The target is a glutaredoxin from Halothiobacillus: MSEQTGSSSDTSSDVPIVEVYLSAFCPYCHFAKRLLKEQGLEFSTISVDFHSDRRAEMEQRSGRETVPQIFIGQTHVGGYDDLSALVSSGKLPALLEKERTRPHIQPNVQPDVHE

The starting design is a 64-residue minibinder: SSEERRRIRERLIRAFKAGKRQVIRILEERERRQGRSRKDAEREAREVFDAMERELERLLRALQ

The site on the target is rich in aromatic side chains. Loops supply Ala24, Phe25, Cys26 and Phe50, while helices supply Pro27, Tyr28, His30, Phe31, Tyr80 and the positively charged Lys33 and Arg34. The binder meets this surface with two helices. Each mutant is made from the best design so far, called the baseline, and compared with it. All structures and binding effects here are predicted by computation; none is measured in a laboratory.

The first mutant changes Arg11 to Leu and Ile26 to Phe in the binder's first helix. Arg11 rests against target Phe50, and Ile26 against target Pro27, Tyr28 and Phe31. Computed binding goes down. No reliable bound arrangement emerges, so contacts cannot tell us which edit is responsible.

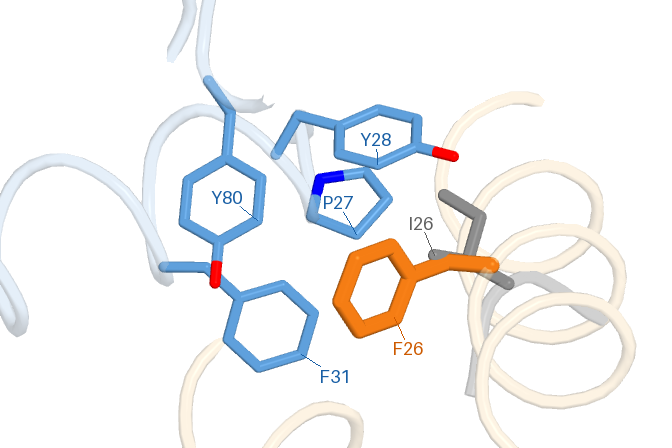
Binder Ile26 to Phe is shown with the old side chain gray, the new one orange, and target Pro27, Tyr28, Phe31 and Tyr80 blue. In every panel, a dashed line is a polar contact in that particular model; some don't hold up in repeat predictions, and the text doesn't count them.

In the binder's second helix, the next mutant takes Val48 to Ile and Leu56 to Met. Val48 touches target His30 and Phe31, and Leu56 touches target Phe25. The mutant scores below the baseline, and its placement is uncertain. Both edits preserve nonpolar character, so shape may matter at one or both positions.

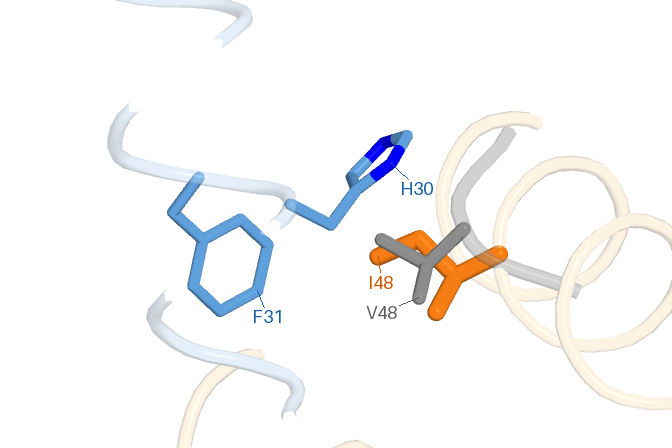
Binder Val48 to Ile appears beside target His30 and Phe31.

Now consider Ala15 to Ile with Leu27 to Trp, at first-helix positions that contact target Phe25 and Phe31, respectively. Predicted affinity falls sharply, and the binder finds no dependable position. Both side chains grow, which makes crowding a plausible cause.

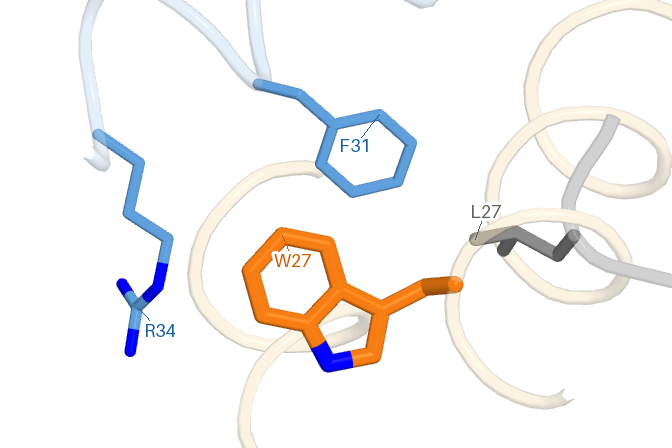
Binder Leu27 to Trp is drawn with target Phe31 and Arg34.

Met52 to Asp and Glu55 to Arg alter the second helix, where Met52 lies against target Phe25 and Glu55 against target Ala24. This mutant comes out far behind in the prediction. There is no trustworthy structure to inspect, but burying a carboxylate against a phenyl ring would probably be costly, and the charge reversal at 55 may contribute.

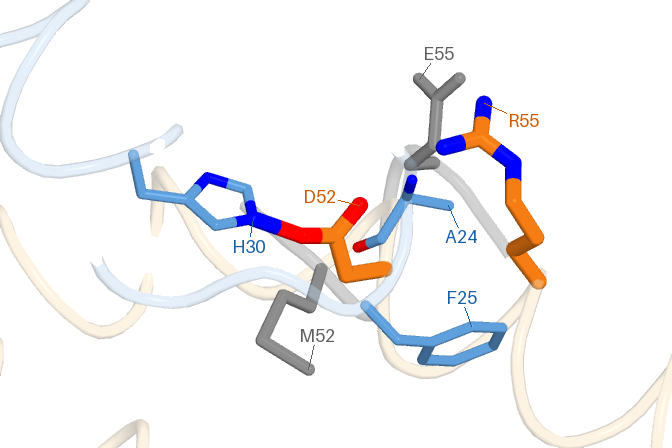
Binder Met52 to Asp and Glu55 to Arg are shown with target Ala24, Phe25 and His30.

On the same helix, Glu44 to Ala is paired with Leu56 to Tyr. Glu44 leans on target Phe31, and Leu56 on target Phe25. The pair is far inferior by the score, with no clear binding mode. Alanine may give up useful packing, or tyrosine may be too bulky.

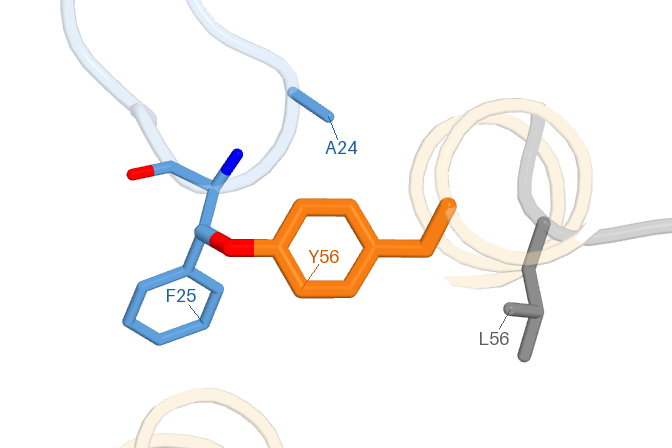
Binder Leu56 to Tyr appears with target Ala24 and Phe25.

Another mutant makes an edit in each helix, Arg30 to Ile and Glu55 to Ile. Binder Arg30 only grazes target Phe31 and Tyr80, while Glu55 meets target Ala24. Computed binding goes down steeply. The complex is too uncertain to interpret, and the modest original contacts do not explain so large a loss.

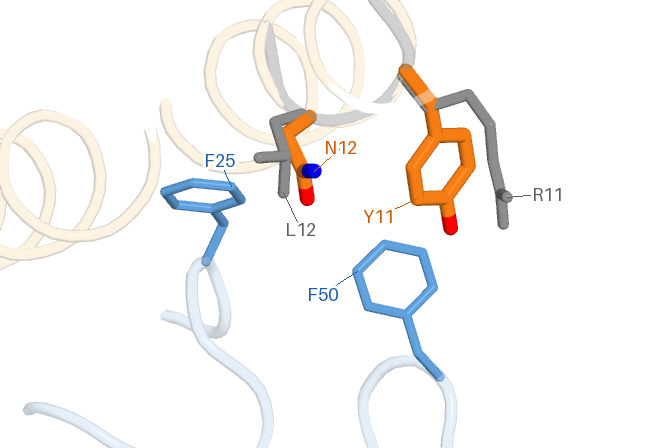
Binder Leu12 to Asn and Arg11 to Tyr are shown with target Phe25 and Phe50.



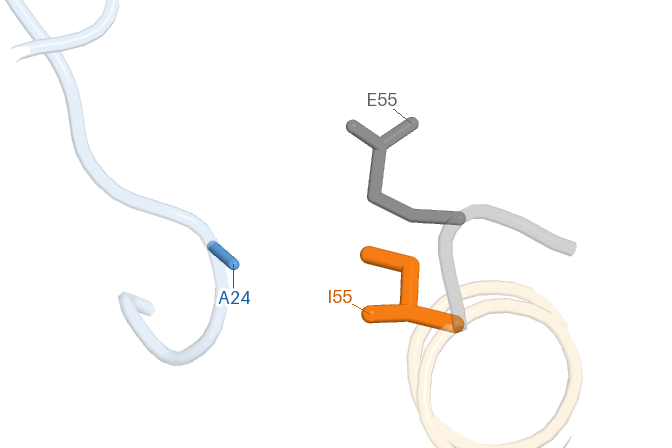
Binder Glu55 to Ile is drawn next to target Ala24.

Just before that mutant in the sequence comes Arg11 to Tyr with Leu12 to Asn, at first-helix positions that both touch target Phe50. It scores below the baseline and cannot be placed reliably. A polar amide at 12 may suit the aromatic patch poorly, though the edits are not separated.

The baseline is still the starting design when Leu12 to Ile is combined with Ala51 to Asp. Leu12 contacts target Phe50, and Ala51, in the second helix, just brushes target His30. Predicted affinity rises greatly, and both edits enter the baseline. Ile12 reaches target Phe25 as well as Phe50, and binder Leu59 gains contact with Phe25. Asp51 lies against target His30, hydrogen-bonds to it and forms a salt bridge with target Lys33. Fuller packing and charge pairing could both help, but their shares are unknown.

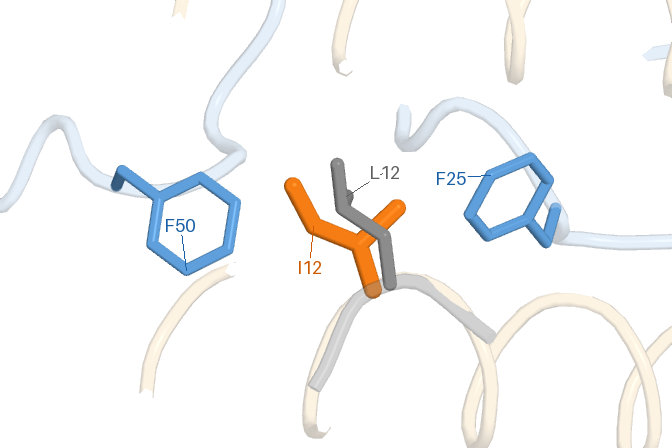
Binder Leu12 to Ile is shown with target Phe25 and Phe50.

Next come Phe16 to Leu and Ile26 to Trp in the first helix. Phe16 sits against target Phe25, and Ile26 on the patch around target Pro27 and Tyr28. The mutant scores far below the baseline and has no convincing placement. Both mutants with a ring at 26 lose ground, suggesting limited room, although each carries another edit.

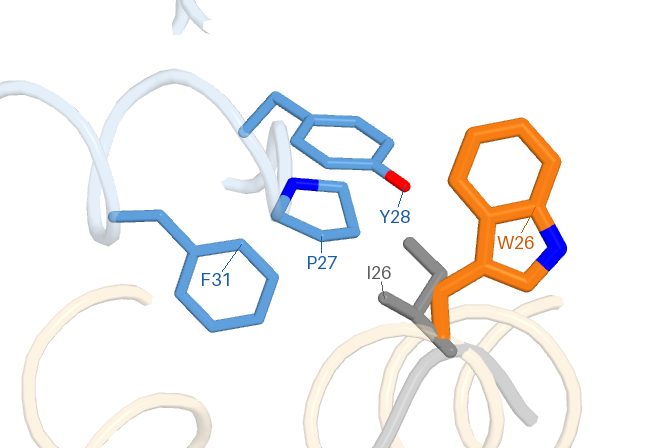
Binder Ile26 to Trp is overlaid on the earlier design's pose, with target Pro27, Tyr28 and Phe31.

Val48 to Thr is a single edit at the position facing target His30 and Phe31. Computed binding goes up, and Thr48 is carried forward. It retains both contacts and adds a hydrogen bond to target Arg34. Threonine has nearly the shape of valine, so it probably supplies a useful hydroxyl without the extra bulk of the isoleucine tried earlier.

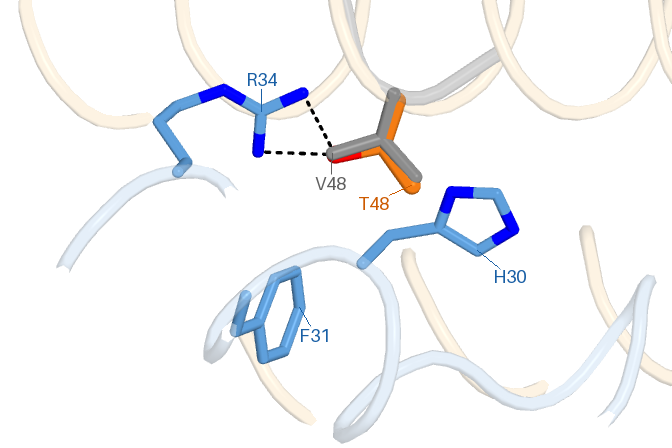
Binder Val48 to Thr appears among target His30, Phe31 and Arg34.

The following mutant changes Glu47 to Tyr and Met52 to Asn in the second helix. Glu47 forms a salt bridge with target Arg34, and Met52 now touches target Phe25, Pro27 and His30. Predicted affinity falls a long way. The binder shifts: Tyr47 has no stable partner, and Asn52 hydrogen-bonds to target Asp49. Binder Ala15, Gln22 and Ile26 lose contact with target Phe25, Pro27 and Tyr28, respectively. Target Arg34 pairs with binder Glu31 but also lies near the like charge of binder Arg36. Removing a salt bridge and a nonpolar anchor together probably unseats the helices.

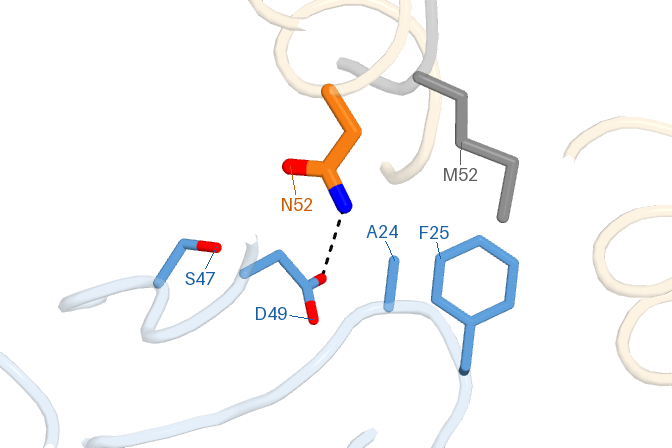
Binder Met52 to Asn is shown with the old binder overlaid on the new pose, beside target Ala24, Phe25, Ser47 and Asp49.

Leu27 to Phe and Glu44 to Gln change two neighbors of target Phe31, of which Glu44 also makes a salt bridge with target Arg34. The result is inferior by the score. Phe27 still meets Phe31, but Gln44 scarcely reaches Arg34, and binder Arg30 loses a hydrogen bond to target Tyr80. The larger ring seemingly fails to repay these losses.

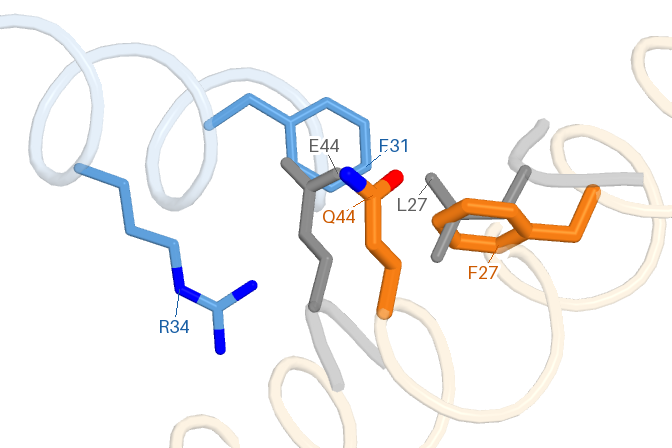
Binder Glu44 to Gln and Leu27 to Phe are drawn with target Phe31 and Arg34.

Take Met52 to Phe together with Glu55 to Asn. Met52 contacts target Phe25, Pro27 and His30, and Glu55 contacts target Ala24. This mutant comes out ahead in the prediction and becomes the baseline. Phe52 covers target Phe25, Cys26 and Pro27, while Asn55 keeps the Ala24 contact and hydrogen-bonds to its backbone. Binder Ile8 reaches target Phe50, and Asp51 regains its salt bridge with target Lys33. In exchange, binder Ile26 and Leu27 leave target Phe31, and Arg30 loses its hydrogen bond to target Tyr80. A closer fit along the loop appears to outweigh those losses, though neither edit can be credited alone.

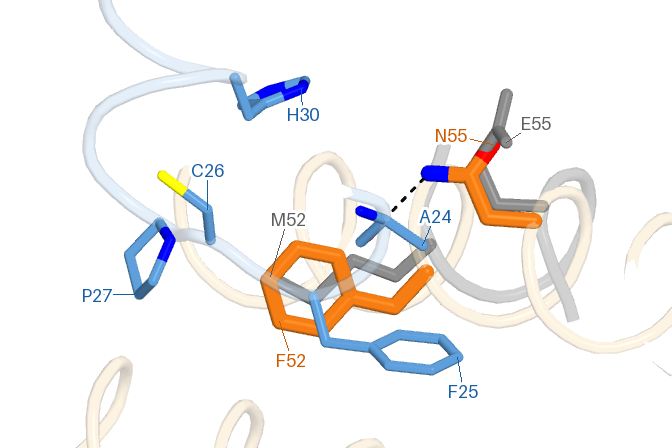
Binder Met52 to Phe and Glu55 to Asn appear with target Ala24, Phe25, Cys26, Pro27 and His30.

Val23 to Lys is tried with Asp51 to Tyr. Val23, in the first helix, touches target Pro27, while Asp51 engages target His30 and Lys33. Computed binding goes down heavily, leaving no credible model of the complex. Likely costs are a charge on a nonpolar contact and a bulky ring in place of a salt bridge.

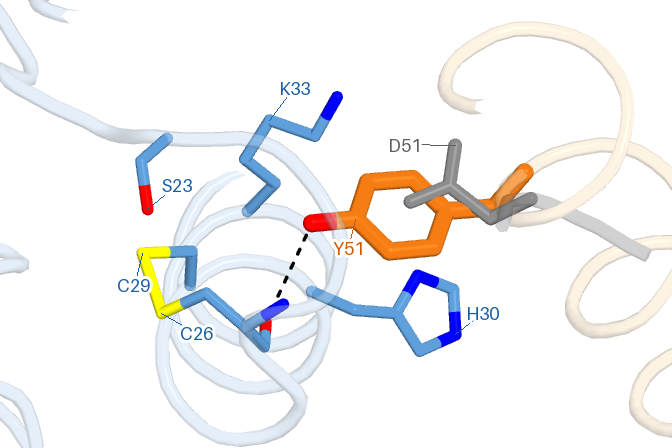
Binder Asp51 to Tyr is shown with target Ser23, Cys26, Cys29, His30 and Lys33.

Phe52 to Tyr adds just a hydroxyl to the ring lying on target Phe25, Cys26 and Pro27. The mutant scores far below the baseline. Tyr52 still touches Phe25 and Cys26 and hydrogen-bonds to their backbone, but the Pro27 contact is gone. The new bonds may not compensate for stripping water from the hydroxyl and disturbing the ring's fit.

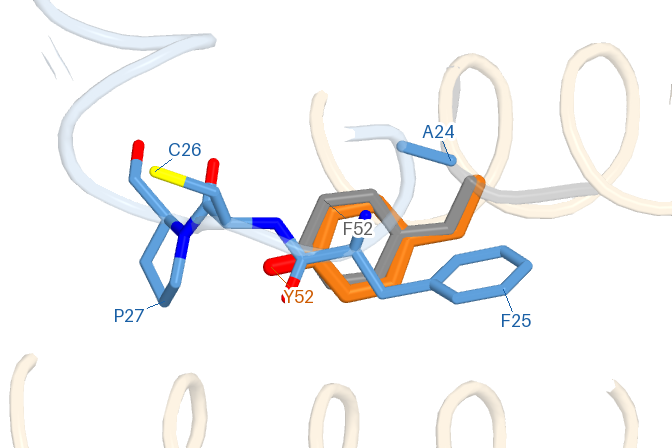
Binder Phe52 to Tyr is drawn with target Ala24, Phe25, Cys26 and Pro27.

Ser37 to Pro changes a residue in the binder's loop that has no lasting contact with the target. Predicted affinity is essentially unchanged, and the baseline keeps serine. Proline makes no lasting contact either, which probably explains the indifference.

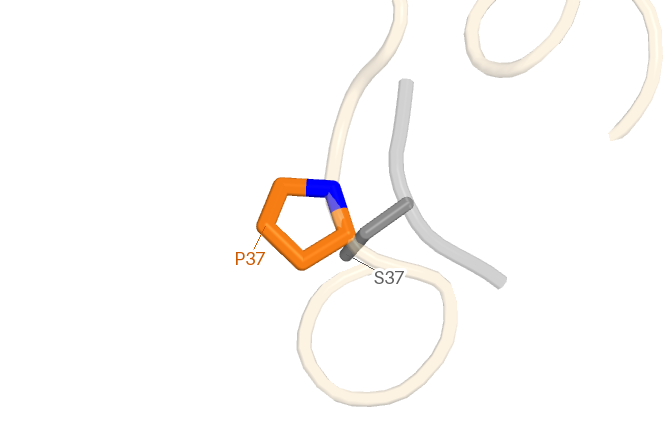
Binder Ser37 to Pro is shown with no target residue near enough to draw.

The best design overall carries Leu12 to Ile, Val48 to Thr, Ala51 to Asp, Met52 to Phe and Glu55 to Asn. It comes out far ahead of the start in the prediction, and its interface is modelled with confidence.

Its sequence is: SSEERRRIRERIIRAFKAGKRQVIRILEERERRQGRSRKDAEREARETFDDFERNLERLLRALQ

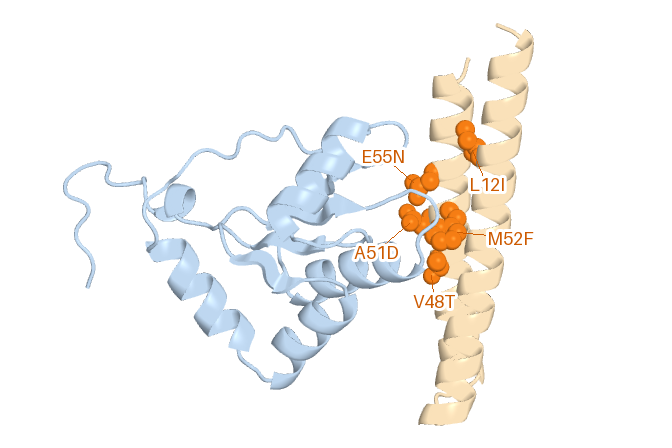
The whole final complex is shown with the target pale blue, the binder pale orange, and side chains that differ from the start as orange spheres.

Against this target, the predictions favor a nonpolar cover for Phe25 and Phe50, built from binder Ile8, Ile12, Ala15, Phe16, Phe52, Leu56 and Leu59. Binder Gln22, Val23 and Ile26 extend the packing over target Pro27, with Ile26 also on Tyr28 and binder Arg30 on target Phe31.

Around this core they favor matched polar groups: acids at binder positions 44 and 47 for target Arg34, aspartate at 51 for target His30 and Lys33, and asparagine at 55 for the backbone of target Ala24. Compact threonine suits position 48 beside target His30, although its hydrogen bond to Arg34 is absent from the final model.

The predictions disfavor polar groups at binder position 52, even a tyrosine hydroxyl. Less certainly, because the evidence comes from paired edits, they argue against large rings at 26, 27 and 56, a charge at 23, and removing the acids that face the target's Lys33 and Arg34.